The starting design was a 94-residue helical minibinder, modelled against a bacterial cupin type-2 domain-containing protein.

Target sequence: MDYSTVKNDWQNRGFSCGIWTDSPGQVWADYVHDTDELIILLEGDIELSFQGKTFRPQVGEEVLIPAKESHTVRNVGNTTSRWYYGYKRG

Starting binder sequence: SEARERRLQRELERIFKDAADGKITQAQARTQIRRVVRRAIPDPDSAFLAIQQLQKILDNMMKFAAQGGGTLTKAQEALTRSHIAQVVREYAAQ

This is the structural model for those sequences.
Amino acid sequence: MDYSTVKNDWQNRGFSCGIWTDSPGQVWADYVHDTDELIILLEGDIELSFQGKTFRPQVGEEVLIPAKESHTVRNVGNTTSRWYYGYKRG
Amino acid sequence: SEARERRLQRELERIFKDAADGKITQAQARTQIRRVVRRAIPDPDSAFLAIQQLQKILDNMMKFAAQGGGTLTKAQEALTRSHIAQVVREYAAQ
């Protein structure tokens, strides 16, 4: 999953594009932000929970977390997880 | 640029500590984060990403402190510091 391709696609849709990594066991629990967020898993194994649903995105799968939705992201693997993330610009 | 990264990291760590200690409010900390990041990171897109992620890290730390009766464990402090350092490395280089 090439950064330049994803960044360009997200910019055309009004989103920033950054890279983040988490150690095994990291949890970002019950987060809320005012803008839509996009995530693409690149490496490892994460669990996303929001809107009463829990799912495990595949590598390369884009997920939209809507603005103002409480969400949790967990590294459920035994290795570092790495993913693109982006926030909708105002 | 390594010196700029270290200065930014120290400034952010001070802001986060002041918020955790109750010396400033969470709202004040969020404002101070925007100010120091915009000063240190000239690229607006990188600054935007850094601010959003640092404010998320701050909110997480404040939740931990509230759950612990106003204090953080040493592990929570180390985690917060590690996340601040990651933002600085990812977005303050250049």

All structures and binding changes described here were computed, and none was checked by experiment.

The binder laid its third and fourth helices across the target's strands and adjoining loops. On helix 3, D45 formed a salt bridge with target R89, while F48, L49, Q52, Q53 and I57 covered a largely aromatic surface that included target W20, W28, Y85 and Y87. Farther along, K56 paired with target E37, K56 and N60 met target Y31, and K63 hydrogen-bonded to the target backbone at A29 and D30. On helix 4, H83 rested on target W28, Q86 and V87 lay against target W20, and Q86 and Y91 made hydrogen bonds to the target's strands. Each design that followed carried one swap and was compared with its parent, the best design up to that point.

Q52M in the binder likely made it a better binder than the starting design. The glutamine on helix 3 had rested against target Y87, and methionine kept that contact while also reaching target H33. Nearby, binder I57 gained packing on target W20, and binder N60 on target W28. A flexible, nonpolar side chain probably suited these rings better than an amide did. This design became the parent.

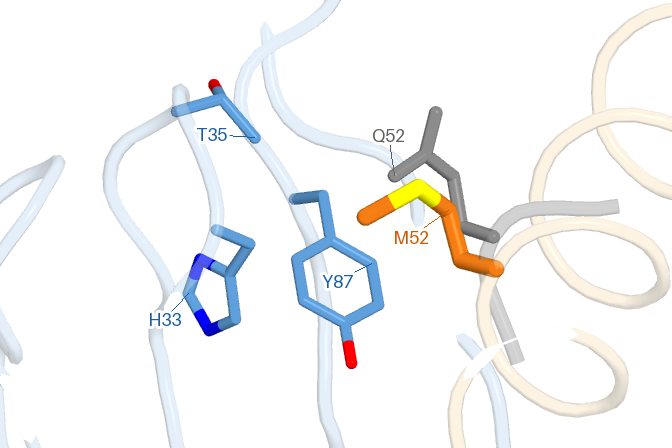
Close-up of Q52M, with the old side chain in gray, the new one in orange, and target H33, T35 and Y87 in blue. In every panel, a dashed line is a polar contact in that particular model; only those that persist from model to model count as bonds in the text.

In the calculations, Q86Y appeared to compromise binding. On helix 4, glutamine had touched target W20 and T21 and hydrogen-bonded to the T21 backbone. Tyrosine kept only the W20 contact, suggesting that a ring could not make up for the lost link to the strand.

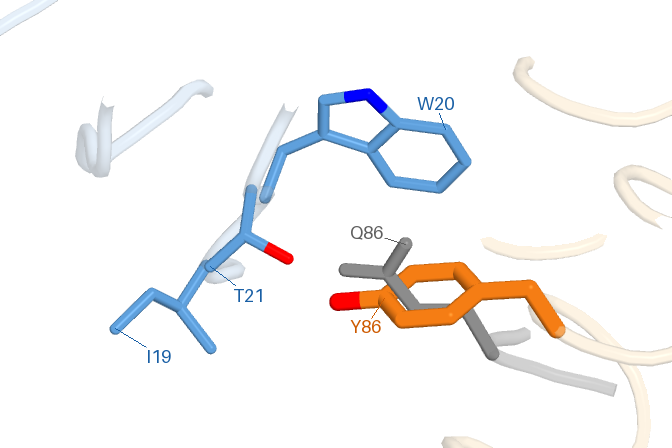
Q86Y beside target I19, W20 and T21.

For L79R, the prediction was that binding held steady. This helix 4 leucine had only grazed target Q26, and arginine merely brushed target V27. Contacts elsewhere came and went with no apparent net benefit, and the swap was not kept.

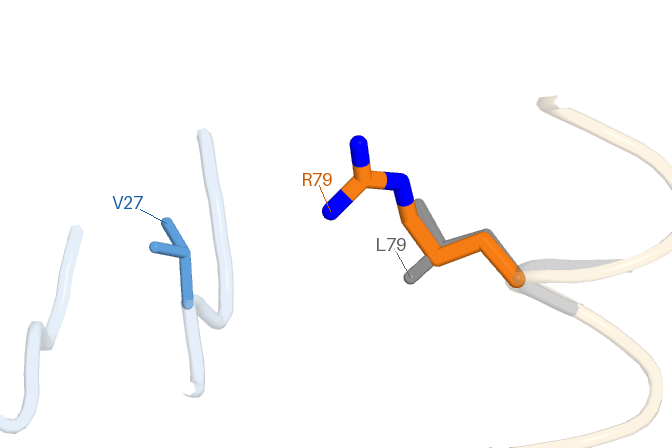
L79R near target V27, with the old binder laid onto the new pose.

Engineered into the parent, N60R was predicted to preserve binding. The helix 3 asparagine had lain against target W28 and Y31 and hydrogen-bonded to Y31, whereas arginine retained only the W28 packing. A new hydrogen bond from binder Q86 to target T21 may have offset some of the loss. The parent kept N60.

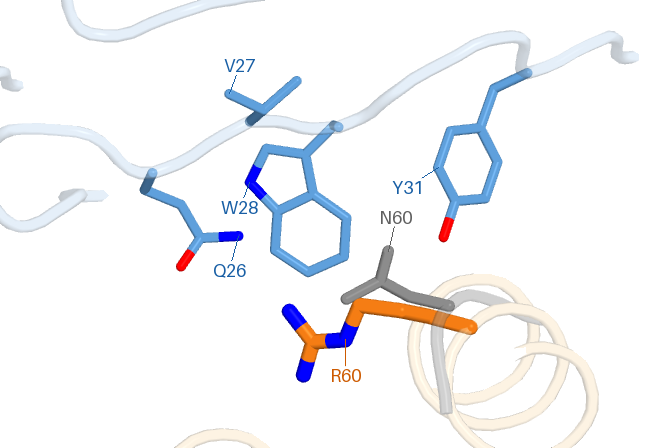
N60R with target Q26, V27, W28 and Y31.

Next to the parent, the K56H variant was expected to bind the target worse. In the parent, this helix 3 lysine lay along target W28 and Y31, with its own backbone hydrogen-bonded to Y31. Histidine instead touched target H33 and Y87 and made a hydrogen bond to Y87. The new partners apparently did not repay the loss of the old ones.

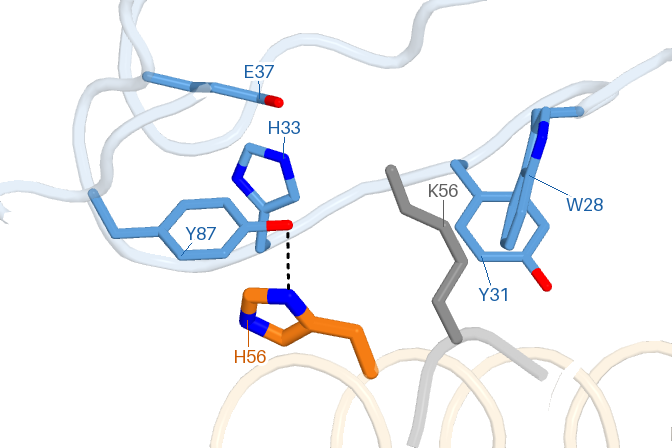
K56H among target W28, Y31, H33, E37 and Y87.

Q86N likely gave a poorer binder than the parent in the model. Asparagine still touched target W20 but lost both the packing and the hydrogen bond at target T21. It carries the same amide as glutamine on a chain one carbon shorter, so reach seemed to matter as well as chemistry.

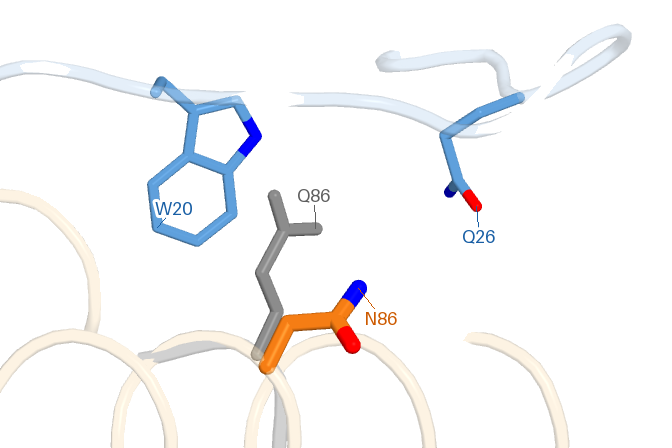
Q86N near target W20 and Q26, with the old binder superimposed on the new pose.

As computed, K63Y appeared to weaken binding. The lysine, late in helix 3, had donated a hydrogen bond to the backbone of target A29, while tyrosine found no lasting contact. A flexible chain ending in an amine was probably better able to reach that carbonyl than a rigid ring.

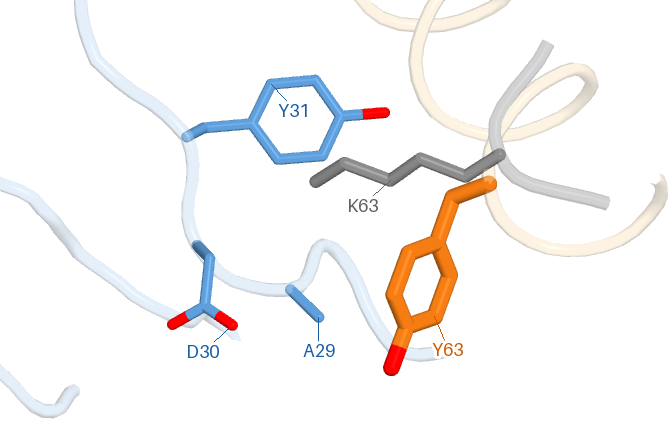
K63Y beside target A29, D30 and Y31.

The result for Q86I was that predicted binding deteriorated. Isoleucine stayed against target W20, but its hydrocarbon side chain could not replace glutamine's hydrogen bond to the backbone of target T21. Nonpolar packing alone seemed insufficient here.

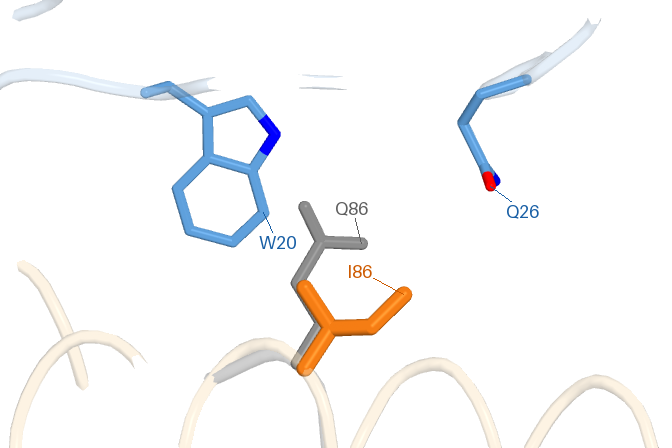
Q86I near target W20 and Q26, with the old binder overlaid on the new pose.

Introduced into the parent, Q86F loosened modelled binding. Like tyrosine, phenylalanine met target W20 and gave up target T21. The two rings fared alike, which pointed to the missing glutamine contacts, more than tyrosine's hydroxyl, as the difficulty.

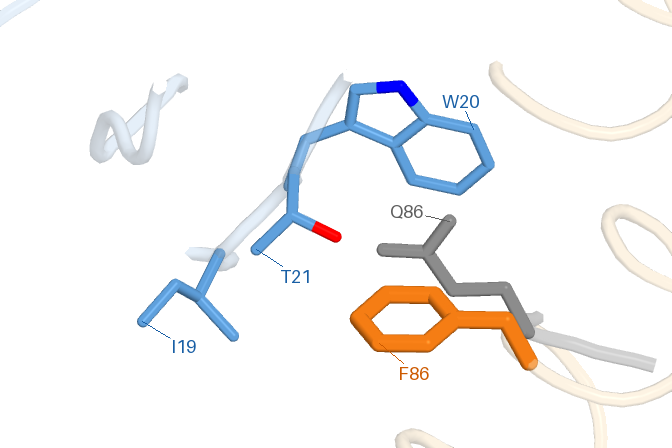
Q86F with target I19, W20 and T21.

Compared with the parent, the Q53Y variant was predicted to bind far worse. The helix 3 glutamine had nestled against target W20 and Y85 and hydrogen-bonded to target Y87. With tyrosine, the binder could not be placed reliably on the target, so its contacts remained unknown. A bulky ring may have crowded this central site.

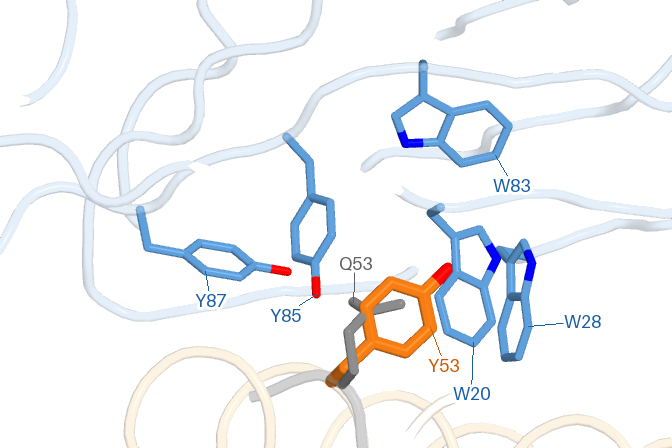
Q53Y with target W20, W28, W83, Y85 and Y87.

With I57L, the design was computed to be a likely poorer binder than the parent. Isoleucine on helix 3 had spanned target W20 and W28, but leucine touched target Y31 instead. Binder Q53 and N60 also lost their packing on those tryptophans. Since the two side chains are isomers, the position of the branch probably determined the fit.

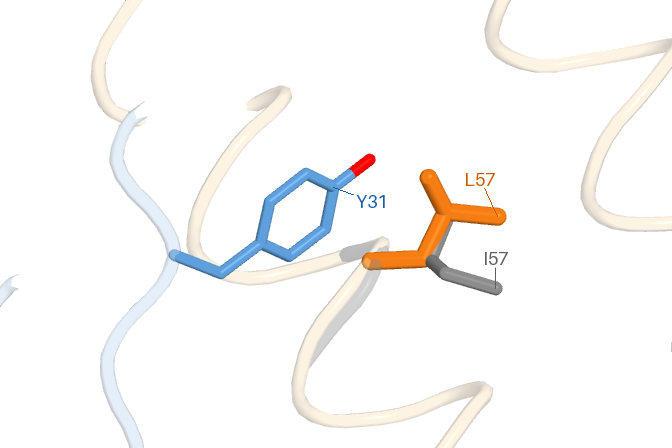
I57L beside target Y31, with the old binder laid onto the new pose.

According to the modelling, Q86A appeared to compromise binding severely. Alanine still touched target W20 but lost target T21, and binder I57 and N60 came away from target W20 and W28, respectively. The larger penalty may have reflected the removal of most of the side chain along with its hydrogen bond.

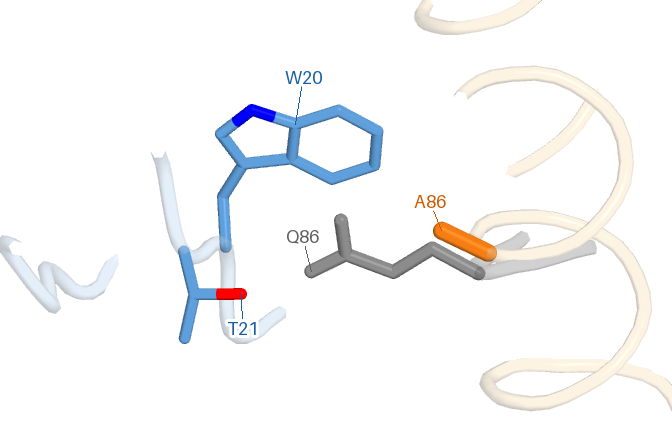
Q86A next to target W20 and T21.

For D45Q, the computed outcome was that binding declined. The aspartate early in helix 3 had formed a salt bridge with target R89, and glutamine replaced it with a hydrogen bond. The partner was unchanged, which suggested that the negative charge itself was valuable.

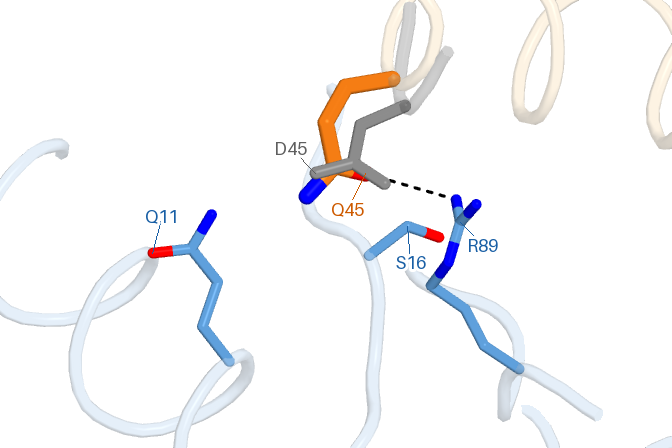
D45Q with target Q11, S16 and R89.

Built into the parent, K56V was expected to loosen binding. Valine kept contact with target Y31 but no longer reached target W28, and the binder backbone at positions 56 and 60 lost its hydrogen bonds to Y31. Taken with the histidine design, this implied that lysine's long chain helped by lying across both rings.

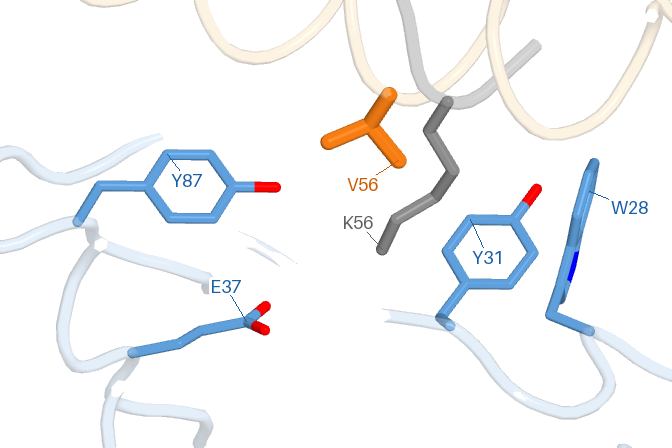
K56V among target W28, Y31, E37 and Y87.

Set beside the parent, the D59A variant was predicted to bind far better. The helix 3 aspartate had scarcely met target Y31, whereas alanine packed against it, with no contacts changing elsewhere. A methyl group can sit on an aromatic ring without the cost of stripping water from a charge, and alanine also favors helices; either effect may have contributed. Q52M/D59A became the parent.

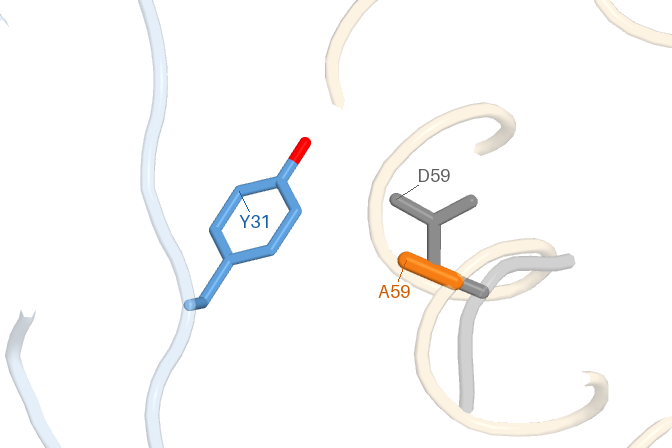
D59A beside target Y31.

Y91E likely produced a better binder than this parent, by the calculations. The tyrosine near the end of helix 4 had hydrogen-bonded to target Y85, while glutamate only skimmed target G18. Binder Q53 also lost its hydrogen bond to target Y87, but binder F48 and L49 gained packing on target K88 and Y87, respectively. Helix 3 may have settled more favorably, although the contacts did not clearly explain the gain. Q52M/D59A/Y91E became the parent.

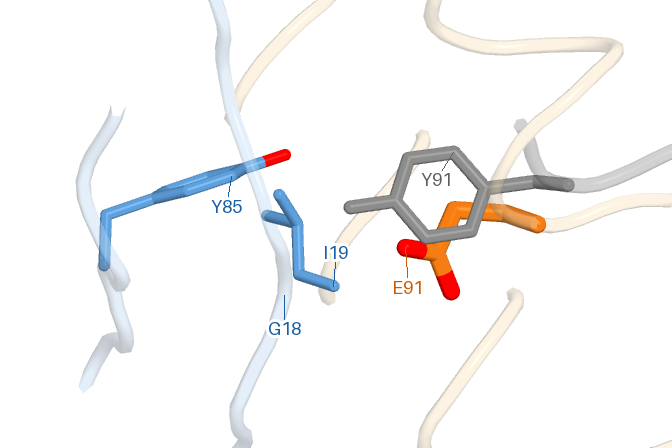
Y91E with target G18, I19 and Y85.

In the prediction, E90N appeared to impair binding. The helix 4 glutamate had made only glancing contact with target I19. Asparagine hydrogen-bonded to that residue's backbone, and binder Q53 regained its bond to target Y87. These added bonds did not account for the poorer outcome, and the parent kept E90.

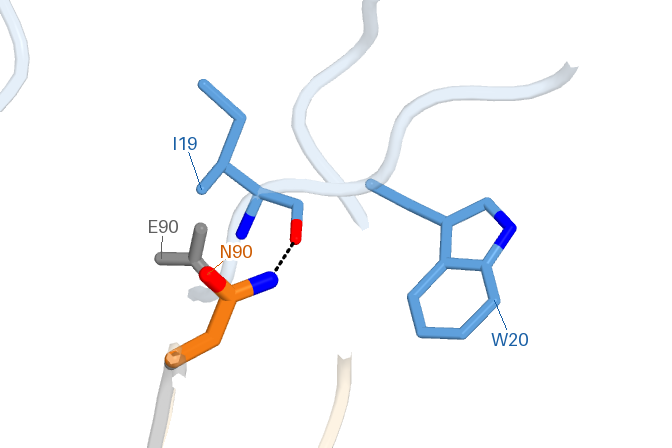
E90N near target I19 and W20.

The best design overall was Q52M/D59A/Y91E. It was predicted to bind far better than the starting design, and its interface was modelled with confidence.

Final binder sequence: SEARERRLQRELERIFKDAADGKITQAQARTQIRRVVRRAIPDPDSAFLAIMQLQKILANMMKFAAQGGGTLTKAQEALTRSHIAQVVREEAAQ

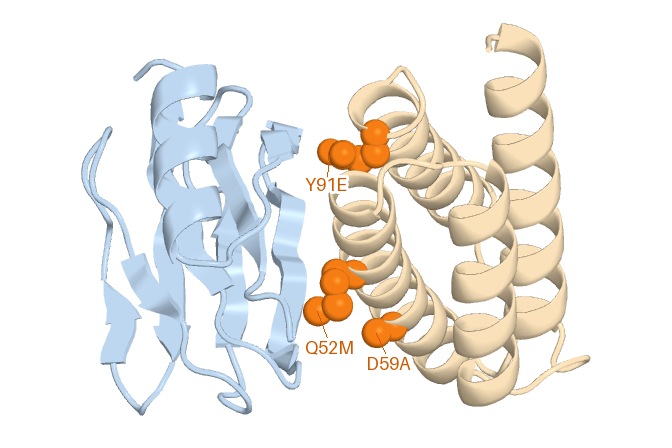
The whole final complex, with the target in pale blue, the binder in pale orange, and the side chains that differ from the start as orange spheres.

Taken together, the predictions favored a helix 3 closely fitted to the target's aromatic surface: flexible, nonpolar M52 against target Y87, beta-branched I57 on target W28, long K56 across target W28 and Y31, and especially small, uncharged A59 against target Y31. Binder Q53 suited the site at target W20 and Y85 far better than tyrosine did. Binder F48, L49, H83 and V87 supplied further packing, although they were never varied.

Around that surface, the predictions favored polar side chains of suitable charge and reach: acidic D45 opposite target R89, K63 at the backbone of target A29 and D30, and Q86 at the backbone of target T21, a link that every replacement tried had lost. Glutamate was preferred at binder positions 90 and 91 for reasons the contacts left unclear, and positions 60 and 79 tolerated arginine without benefit. The changes to avoid in the binder, on these predictions, were rings at 53, 56, 63 or 86, shorter side chains at 56 or 86, leucine at 57, aspartate at 59, and neutral amides in place of the acids at 45 and 90.